Q: The target is the hydrolase TatD from a Parcubacteria group bacterium, and the binder is a nanobody, each numbered sequentially along its chain.

Target: MRGVIHCFTGNIEQAREYLDLGLYLGFNGIIFKNIQGINWQEIILKAPLDRILIETDSPYLTPPMAGVARNEPIFVKYVAQEIAKIKKLSYEEVTVQTTKNAQVLFNI

Starting nanobody: QVQLQESGGGLVQPGGSLRLSCAASGDGFSKYDVGWYRQAPGHQRELVAVKLTTGDTSYTESVKGRFTISRDNARKMVYLQMNSLKPEDTAVYYCNAFDTRGGGSSGWGPDYWGQGTQVTVSS

Modelled complex:
Amino acid sequence: MRGVIHCFTGNIEQAREYLDLGLYLGFNGIIFKNIQGINWQEIILKAPLDRILIETDSPYLTPPMAGVARNEPIFVKYVAQEIAKIKKLSYEEVTVQTTKNAQVLFNI
Amino acid sequence: QVQLQESGGGLVQPGGSLRLSCAASGDGFSKYDVGWYRQAPGHQRELVAVKLTTGDTSYTESVKGRFTISRDNARKMVYLQMNSLKPEDTAVYYCNAFDTRGGGSSGWGPDYWGQGTQVTVSS
Repeated sequence: MRGVIHCFTGNIEQAREYLDLGLYLGFNGIIFKNIQGINWQEIILKAPLDRILIETDSPYLTPPMAGVARNEPIFVKYVAQEIAKIKKLSYEEVTVQTTKNAQVLFNI
Repeated sequence: QVQLQESGGGLVQPGGSLRLSCAASGDGFSKYDVGWYRQAPGHQRELVAVKLTTGDTSYTESVKGRFTISRDNARKMVYLQMNSLKPEDTAVYYCNAFDTRGGGSSGWGPDYWGQGTQVTVSS
């Protein structure tokens, strides 16, 4: 099965279940929100980088909404930086791998 | 494949210290990130400490300054030095090896666990 859980908002057990089904996890700015029961640092640390998407104005995900879409492209950089911080990887490593993931998933 | 076996748990008085060991076997140990988790009765397993292949470490807030994770790649060992132990630290402690990059074809990726070692801190 190929696919993505857009704007993943769940716990680590749910993350594992989705990945074991062959889905990718899409992260956006929700990772900066404190949500009870969700440990973003652990989830991002343990979720393999080669199964992560950083959600943006992808032509294959969702058409941009006025205002909201413009905010999401701005947050892509910050989301990538946060993932890099948690995984102790460079920003470039994160962006290169997540771009490759999108290319594999969406055949682009 | 990596197999992990914990040791060094036991009964200790509050304020005491223990050093947990985790022996790894199999290929590629030095390429994996390592961590310690714990599970107290009635609670979900929680991450305690992580040491990445880069050498960077992180700790859950409740153990910062008291616990230290380390590793010896030549001996294929992971350690958790636990000082100033409290009754709240009572749990089964699990060694974990994983790869934050993935590096494979499986969905979740490499994620190896030991069977656990009991730590009991009682007055």

A: The structures and effects discussed here are computed predictions, plausible but not confirmed by measurement.

Q: The first design puts isoleucine in place of the binder's Thr100 and lysine in place of Ser106. Thr100 hydrogen-bonds to the target's Leu45, Leu49 and Lys87, while Ser106 only grazes Arg51. What happens?

A: Predicted affinity rises, and this becomes the running best. Ile100 gives up threonine's side-chain hydrogen bonds, keeps the backbone ones, and rests against the target's Lys87 and Leu89. Lys106 remains peripheral. Added nonpolar contact may help, but neither edit is tested alone.

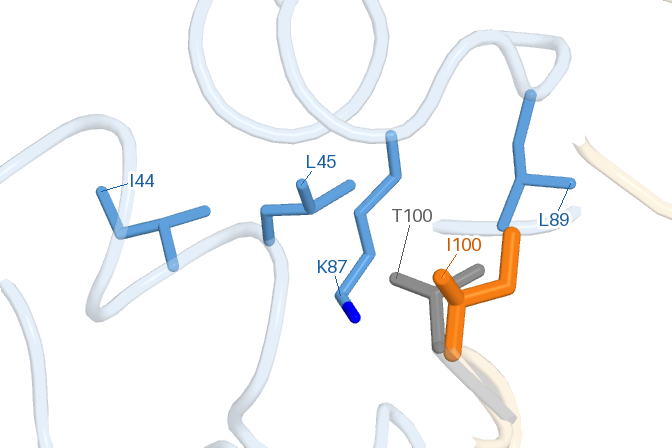
Isoleucine in place of Thr100, with the old side chain gray, the new one orange, and target residues Ile44, Leu45, Lys87 and Leu89 blue. The close-ups each come from a single predicted structure, whose polar contacts are dashed; the text goes by what most predictions agree on, which may be fewer bonds.

Q: The binder's Asp111 forms salt bridges with the target's Arg16 and Lys46. What about arginine in place of Asp111?

A: It is predicted to diminish binding sharply, and no reliable bound arrangement emerges. A positive charge between these positive target residues probably turns attraction into repulsion.

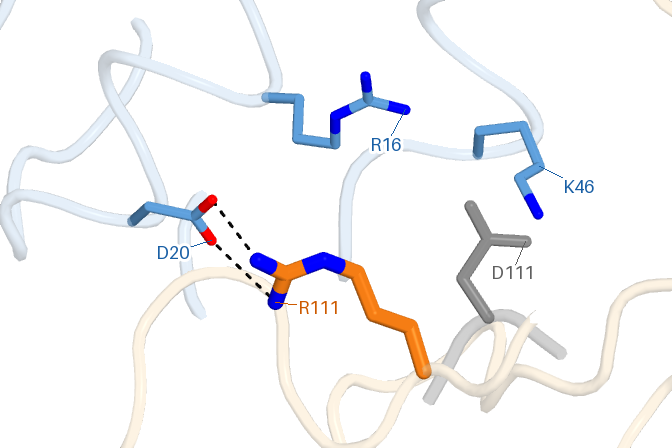
Arginine in place of Asp111, beside the target's Arg16, Asp20 and Lys46.

Q: Next come proline in place of Gly102 and threonine in place of Trp108. The glycine skims the target's Pro48 and Asp50, and the tryptophan lies across Ile12, Ala15, Arg16, Leu19, Lys46 and Ala47. How does the pair fare?

A: It ranks far lower, and the nanobody's placement becomes uncertain. Threonine cannot cover the surface that a large ring does, and proline restricts the backbone of the CDR3 loop, so either could be responsible.

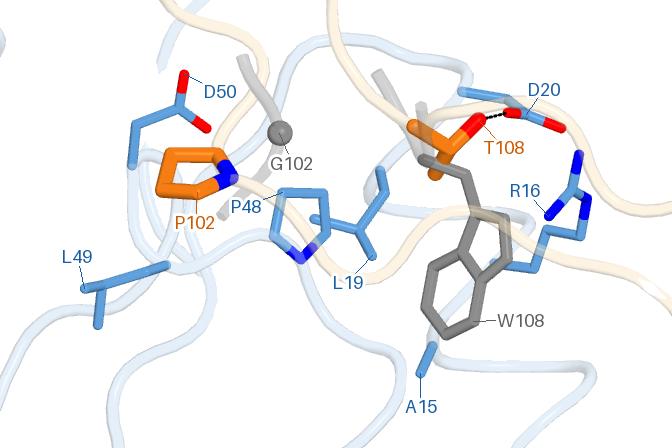
Threonine in place of Trp108 and proline in place of Gly102, with the target's Arg16, Leu19, Pro48 and Asp50.

Q: And leucine in place of Ile100, with tyrosine in place of Gly107? Ile100 contacts the target's Leu49, Lys87 and Leu89, while Gly107 lightly brushes Leu19, Asp20, Pro48 and Arg51.

A: These edits are expected to hurt badly, leaving no dependable picture of the complex. There may be no room for a ring where glycine passes so near the target, although leucine's different branching could also matter.

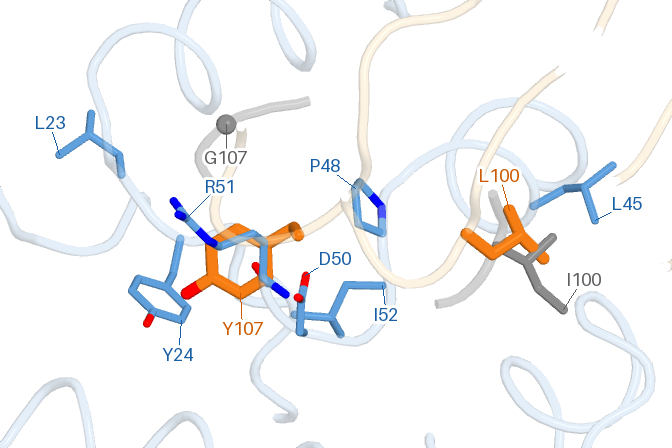
Tyrosine in place of Gly107 and leucine in place of Ile100, overlaid on the earlier design's pose, with the target's Leu45, Pro48, Asp50 and Arg51.

Q: The binder's Asn96 hydrogen-bonds to the target's Lys46. What does lysine in place of Asn96 do?

A: Predicted affinity falls steeply, with no settled binding position. Asparagine can accept a hydrogen bond from Lys46, whereas another lysine cannot and probably repels it.

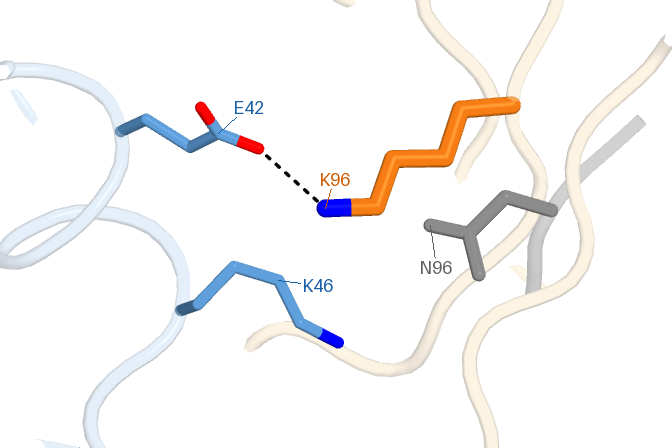
Lysine in place of Asn96, near the target's Glu42 and Lys46.

Q: Another design has tyrosine in place of Phe98, which sits against the target's Leu45 and Lys46, and isoleucine in place of the lightly touching Gly107. How does it rank?

A: Far below the running best, and its contacts cannot be trusted. The added hydroxyl may be awkward to bury, or a bulky residue at binder position 107 may again crowd the loop.

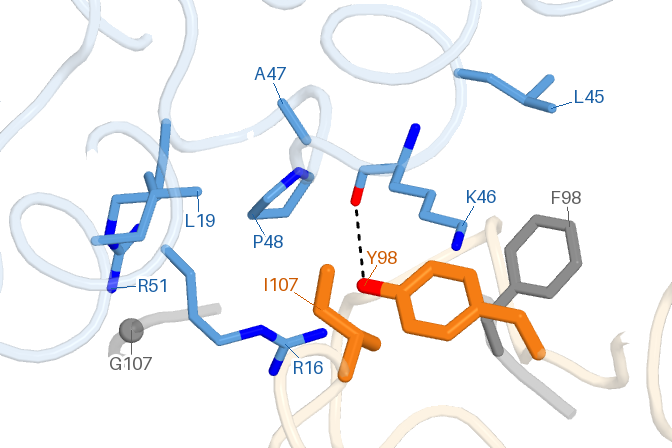
Tyrosine in place of Phe98 and isoleucine in place of Gly107, with the target's Leu19, Leu45, Lys46 and Pro48.

Q: What about arginine in place of Asn96, the partner of the target's Lys46, together with tyrosine in place of Gly107, near the target's Leu19 and Asp20?

A: The combination is predicted to diminish binding greatly, and the nanobody finds no convincing position. Both earlier concerns may apply: positive charge beside Lys46, and bulk where there was no side chain.

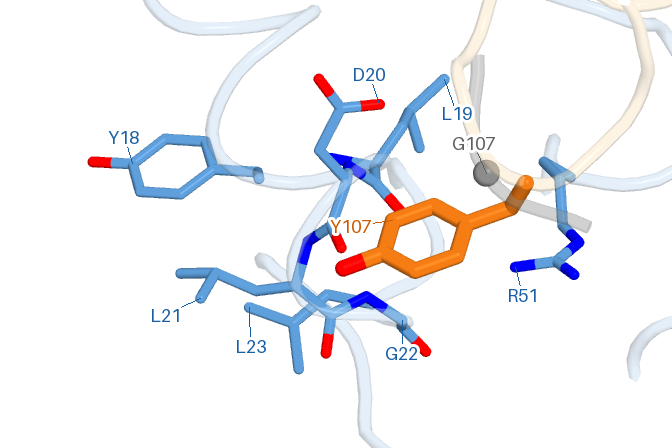
Tyrosine in place of Gly107, superimposed on the earlier design's pose, with the target's Tyr18, Leu19, Asp20 and Arg51.

Q: Now take glutamine in place of Gly104 and glutamate in place of Asp111. The glycine's backbone hydrogen-bonds to the target's Asp50, and the aspartate pairs with Arg16 and Lys46. What follows?

A: The modelled interface deteriorates markedly. Glu111 keeps the salt bridges, but Gln104 makes no lasting contact with the target. Glycine may permit a backbone turn that reaches Asp50, though the longer acid could carry a cost too.

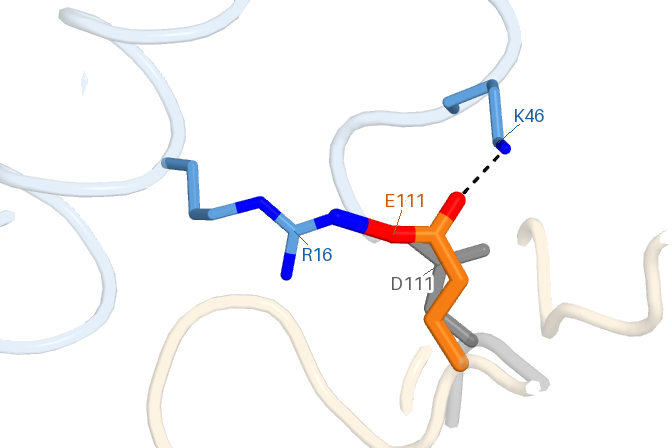
Glutamate in place of Asp111, with the target's Arg16 and Lys46.

Q: What if threonine goes in place of Ile100, which leans on the target's Lys87 and Leu89, and proline in place of Gly102, at the edge of the target's Pro48 and Asp50?

A: That design ranks much lower. Thr100 now lies against the target's Leu45 and Lys46, and Pro102 against Leu49. The backbone hydrogen bonds at position 100 disappear, and the binder's Arg101 loses its links to the target's Asp50 and Glu93. Since threonine is well anchored in the starting design, proline is the likelier cause of the rearrangement.

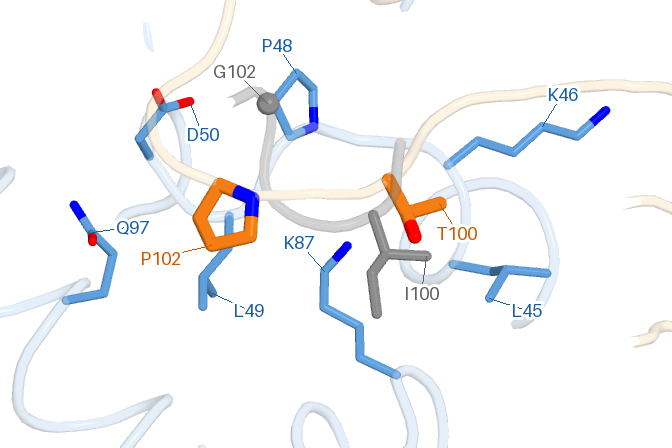
Threonine in place of Ile100 and proline in place of Gly102, with the target's Leu45, Lys46, Leu49 and Asp50.

Q: In the running best, Arg101 makes a backbone hydrogen bond with the target's Asp50 and a salt bridge with Glu93. How about threonine in place of Arg101?

A: Predicted affinity falls a long way, and the bound geometry is unclear. Short, neutral threonine cannot replace the salt bridge, which suggests that this charge pair helps hold the loop down.

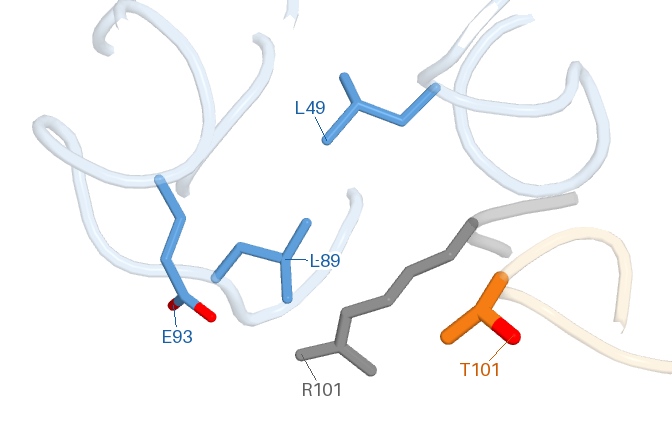
Threonine in place of Arg101, near the target's Leu49, Leu89 and Glu93.

Q: In the binder's CDR2, Leu52 touches the target's Lys88. What comes of phenylalanine in place of Leu52?

A: It is predicted to boost binding, and joins Ile100 and Lys106 in the running best. The ring reaches the target's Leu45 and Lys87 as well as Lys88. In the binder's framework, Leu47 gains contact with Leu45, while Tyr37 loses its hydrogen bonds to the target's Glu42 and Lys46. Broader coverage of the leucine and the lysines' hydrocarbon stems probably outweighs that loss.

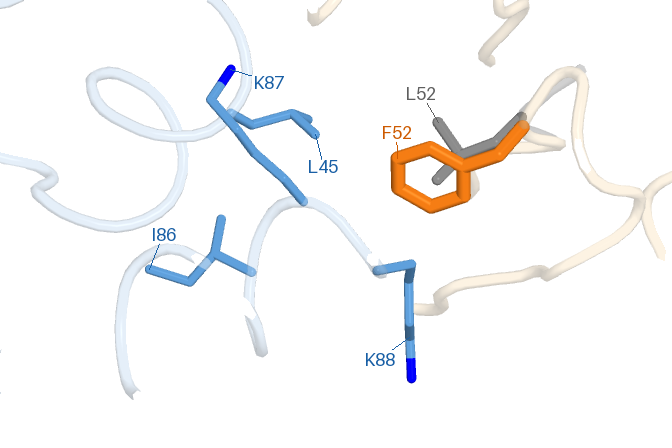
Phenylalanine in place of Leu52, with the target's Leu45, Ile86, Lys87 and Lys88.

Q: Then comes proline in place of Phe52, removing that ring, with valine in place of Gly107, which skirts the target's Leu19 and Pro48. What is the result?

A: The pair is expected to hurt severely, and no credible complex is predicted. Proline could distort CDR2 as well as covering less surface. Every replacement of Gly107 so far accompanies a large drop, but always alongside another edit.

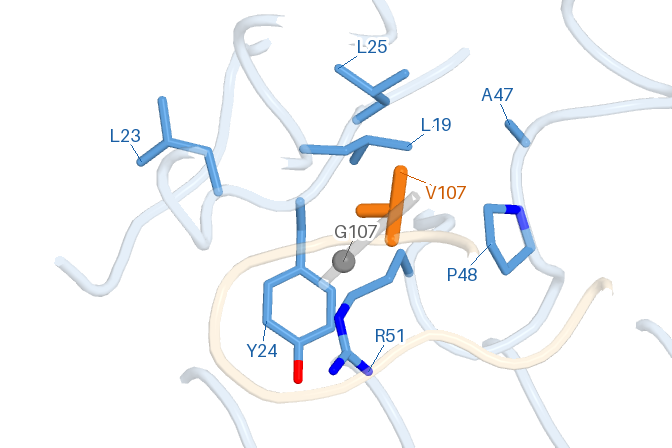
Valine in place of Gly107, laid over the earlier design's pose, with the target's Leu19, Ala47, Pro48 and Arg51.

Q: And alanine in place of Val50, with isoleucine in place of Phe52? The valine just reaches the target's Leu45, and the phenylalanine spans Leu45, Lys87 and Lys88.

A: This ranks lower. Ala50 stays marginal, and Ile52 retains only Lys88. The binder's Leu47 shifts from the target's Leu45 to Glu42, and Ile100 no longer presses against Lys87. The smaller side chains seem to fill this patch less well.

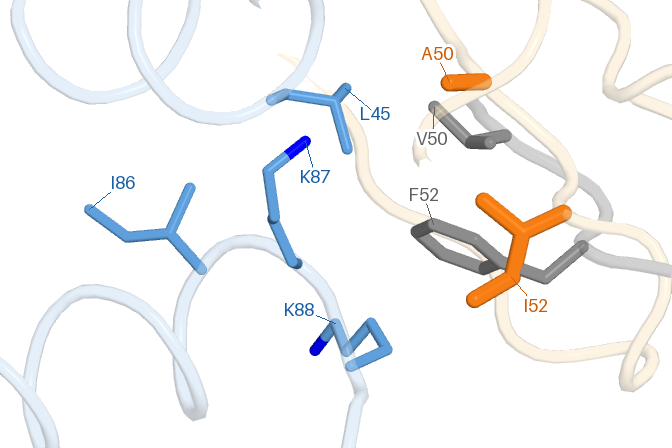
Isoleucine in place of Phe52 and alanine in place of Val50, with the target's Leu45, Lys87 and Lys88.

Q: Consider threonine in place of Ile100 and histidine in place of Trp108. The isoleucine rests on the target's Lys87 and Leu89, and the tryptophan covers the patch around Arg16 and Leu19. How do they do?

A: The modelled interface improves, and both edits enter the running best. His108 covers less surface, but hydrogen-bonds to the target's Arg16 and Asp20 while staying against Leu19. Thr100 recovers its hydrogen bonds to Lys87 and the backbone of Leu45, and the binder's Arg101 regains Leu49 and Leu89. A polar ring plausibly suits this charged stretch of helix, though the gain belongs to the pair.

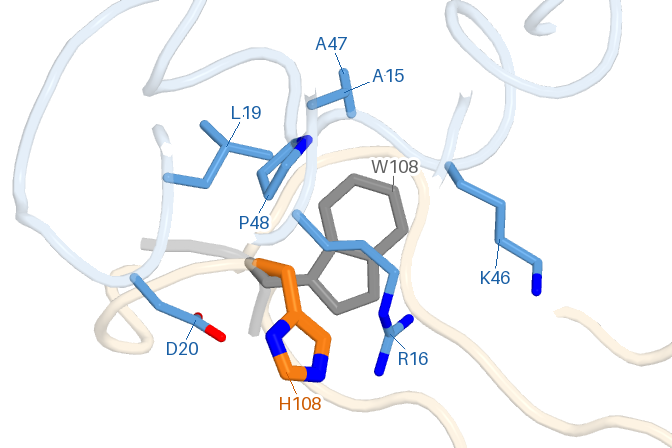
Histidine in place of Trp108, with the target's Arg16, Leu19, Asp20 and Lys46.

Q: What about glutamine in place of Phe52, whose ring still lies over the target's Leu45, Lys87 and Lys88?

A: Predicted affinity falls sharply. Gln52 hydrogen-bonds to the backbone of Lys87 and touches Lys88, but loses Leu45, and the binder's Gly104 lets go of the target's Asp50. A new hydrogen bond apparently cannot make up for a broad nonpolar face here.

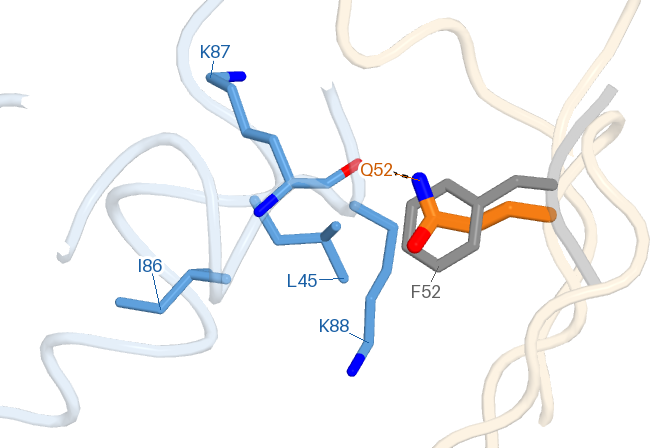
Glutamine in place of Phe52, beside the target's Leu45, Ile86, Lys87 and Lys88.

Q: And lysine in place of Arg101, with glutamate in place of Asp111? The arginine's salt bridge goes to the target's Glu93, and the aspartate's go to Arg16 and Lys46.

A: The design ranks lower. The salt bridges survive, but the binder's His108 loses its hydrogen bond to Arg16 and its snug fit against Asp20. The longer glutamate may disturb Arg16, which it shares with His108, although lysine could also contribute.

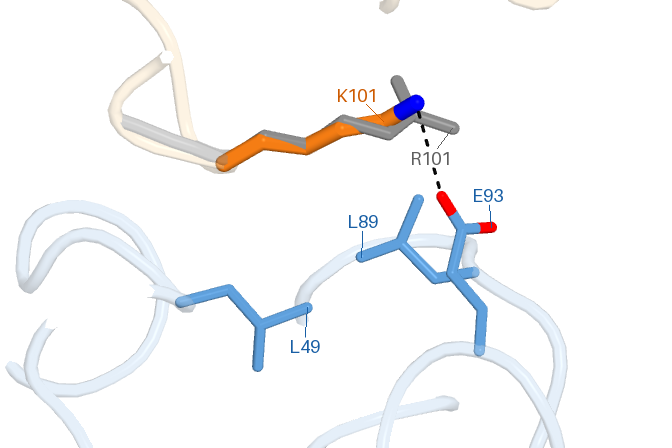
Lysine in place of Arg101, with the target's Leu49, Leu89 and Glu93.

Q: Which design is best overall?

A: The one with phenylalanine in place of Leu52, lysine in place of Ser106 and histidine in place of Trp108, with Thr100 restored. It ranks far higher than the start, and its interface is predicted with confidence.

Final nanobody: QVQLQESGGGLVQPGGSLRLSCAASGDGFSKYDVGWYRQAPGHQRELVAVKFTTGDTSYTESVKGRFTISRDNARKMVYLQMNSLKPEDTAVYYCNAFDTRGGGSKGHGPDYWGQGTQVTVSS

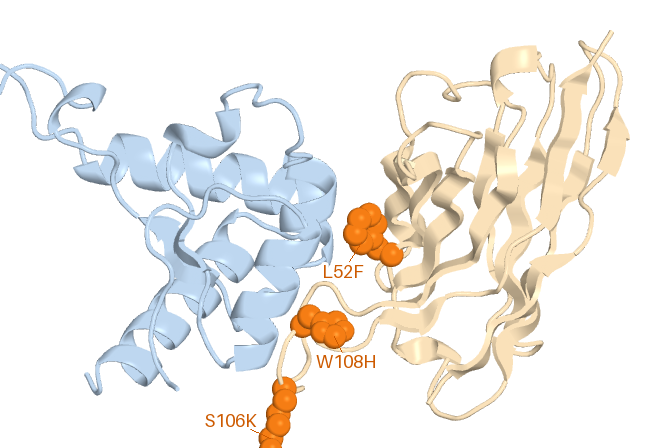
The whole final complex, with the target pale blue, the binder pale orange and the side chains that differ from the start as orange spheres.

Q: So what does this target want from a binder?

A: The predictions favor phenylalanines at binder positions 52 and 98, covering the target's Leu45 and nearby lysines. Around them, they favor matched polar partners: Arg101 for the target's Glu93, Asp111 for Arg16 and Lys46, and Asn96 for Lys46. Thr100 and His108 do well together, the first bonding to the target's Leu45, Leu49 and Lys87, the second to Arg16 and Asp20. Lys106 has no clear role in the contacts.

They disfavor positive charge at binder positions 96 and 111, a short neutral residue at 101, and smaller or polar residues at 52. Even the charge-preserving edits at 101 and 111 rank lower together. Keeping the binder's Gly102, Gly104 and Gly107 also looks prudent, probably because they let CDR3 bend close to the target, though none is edited alone.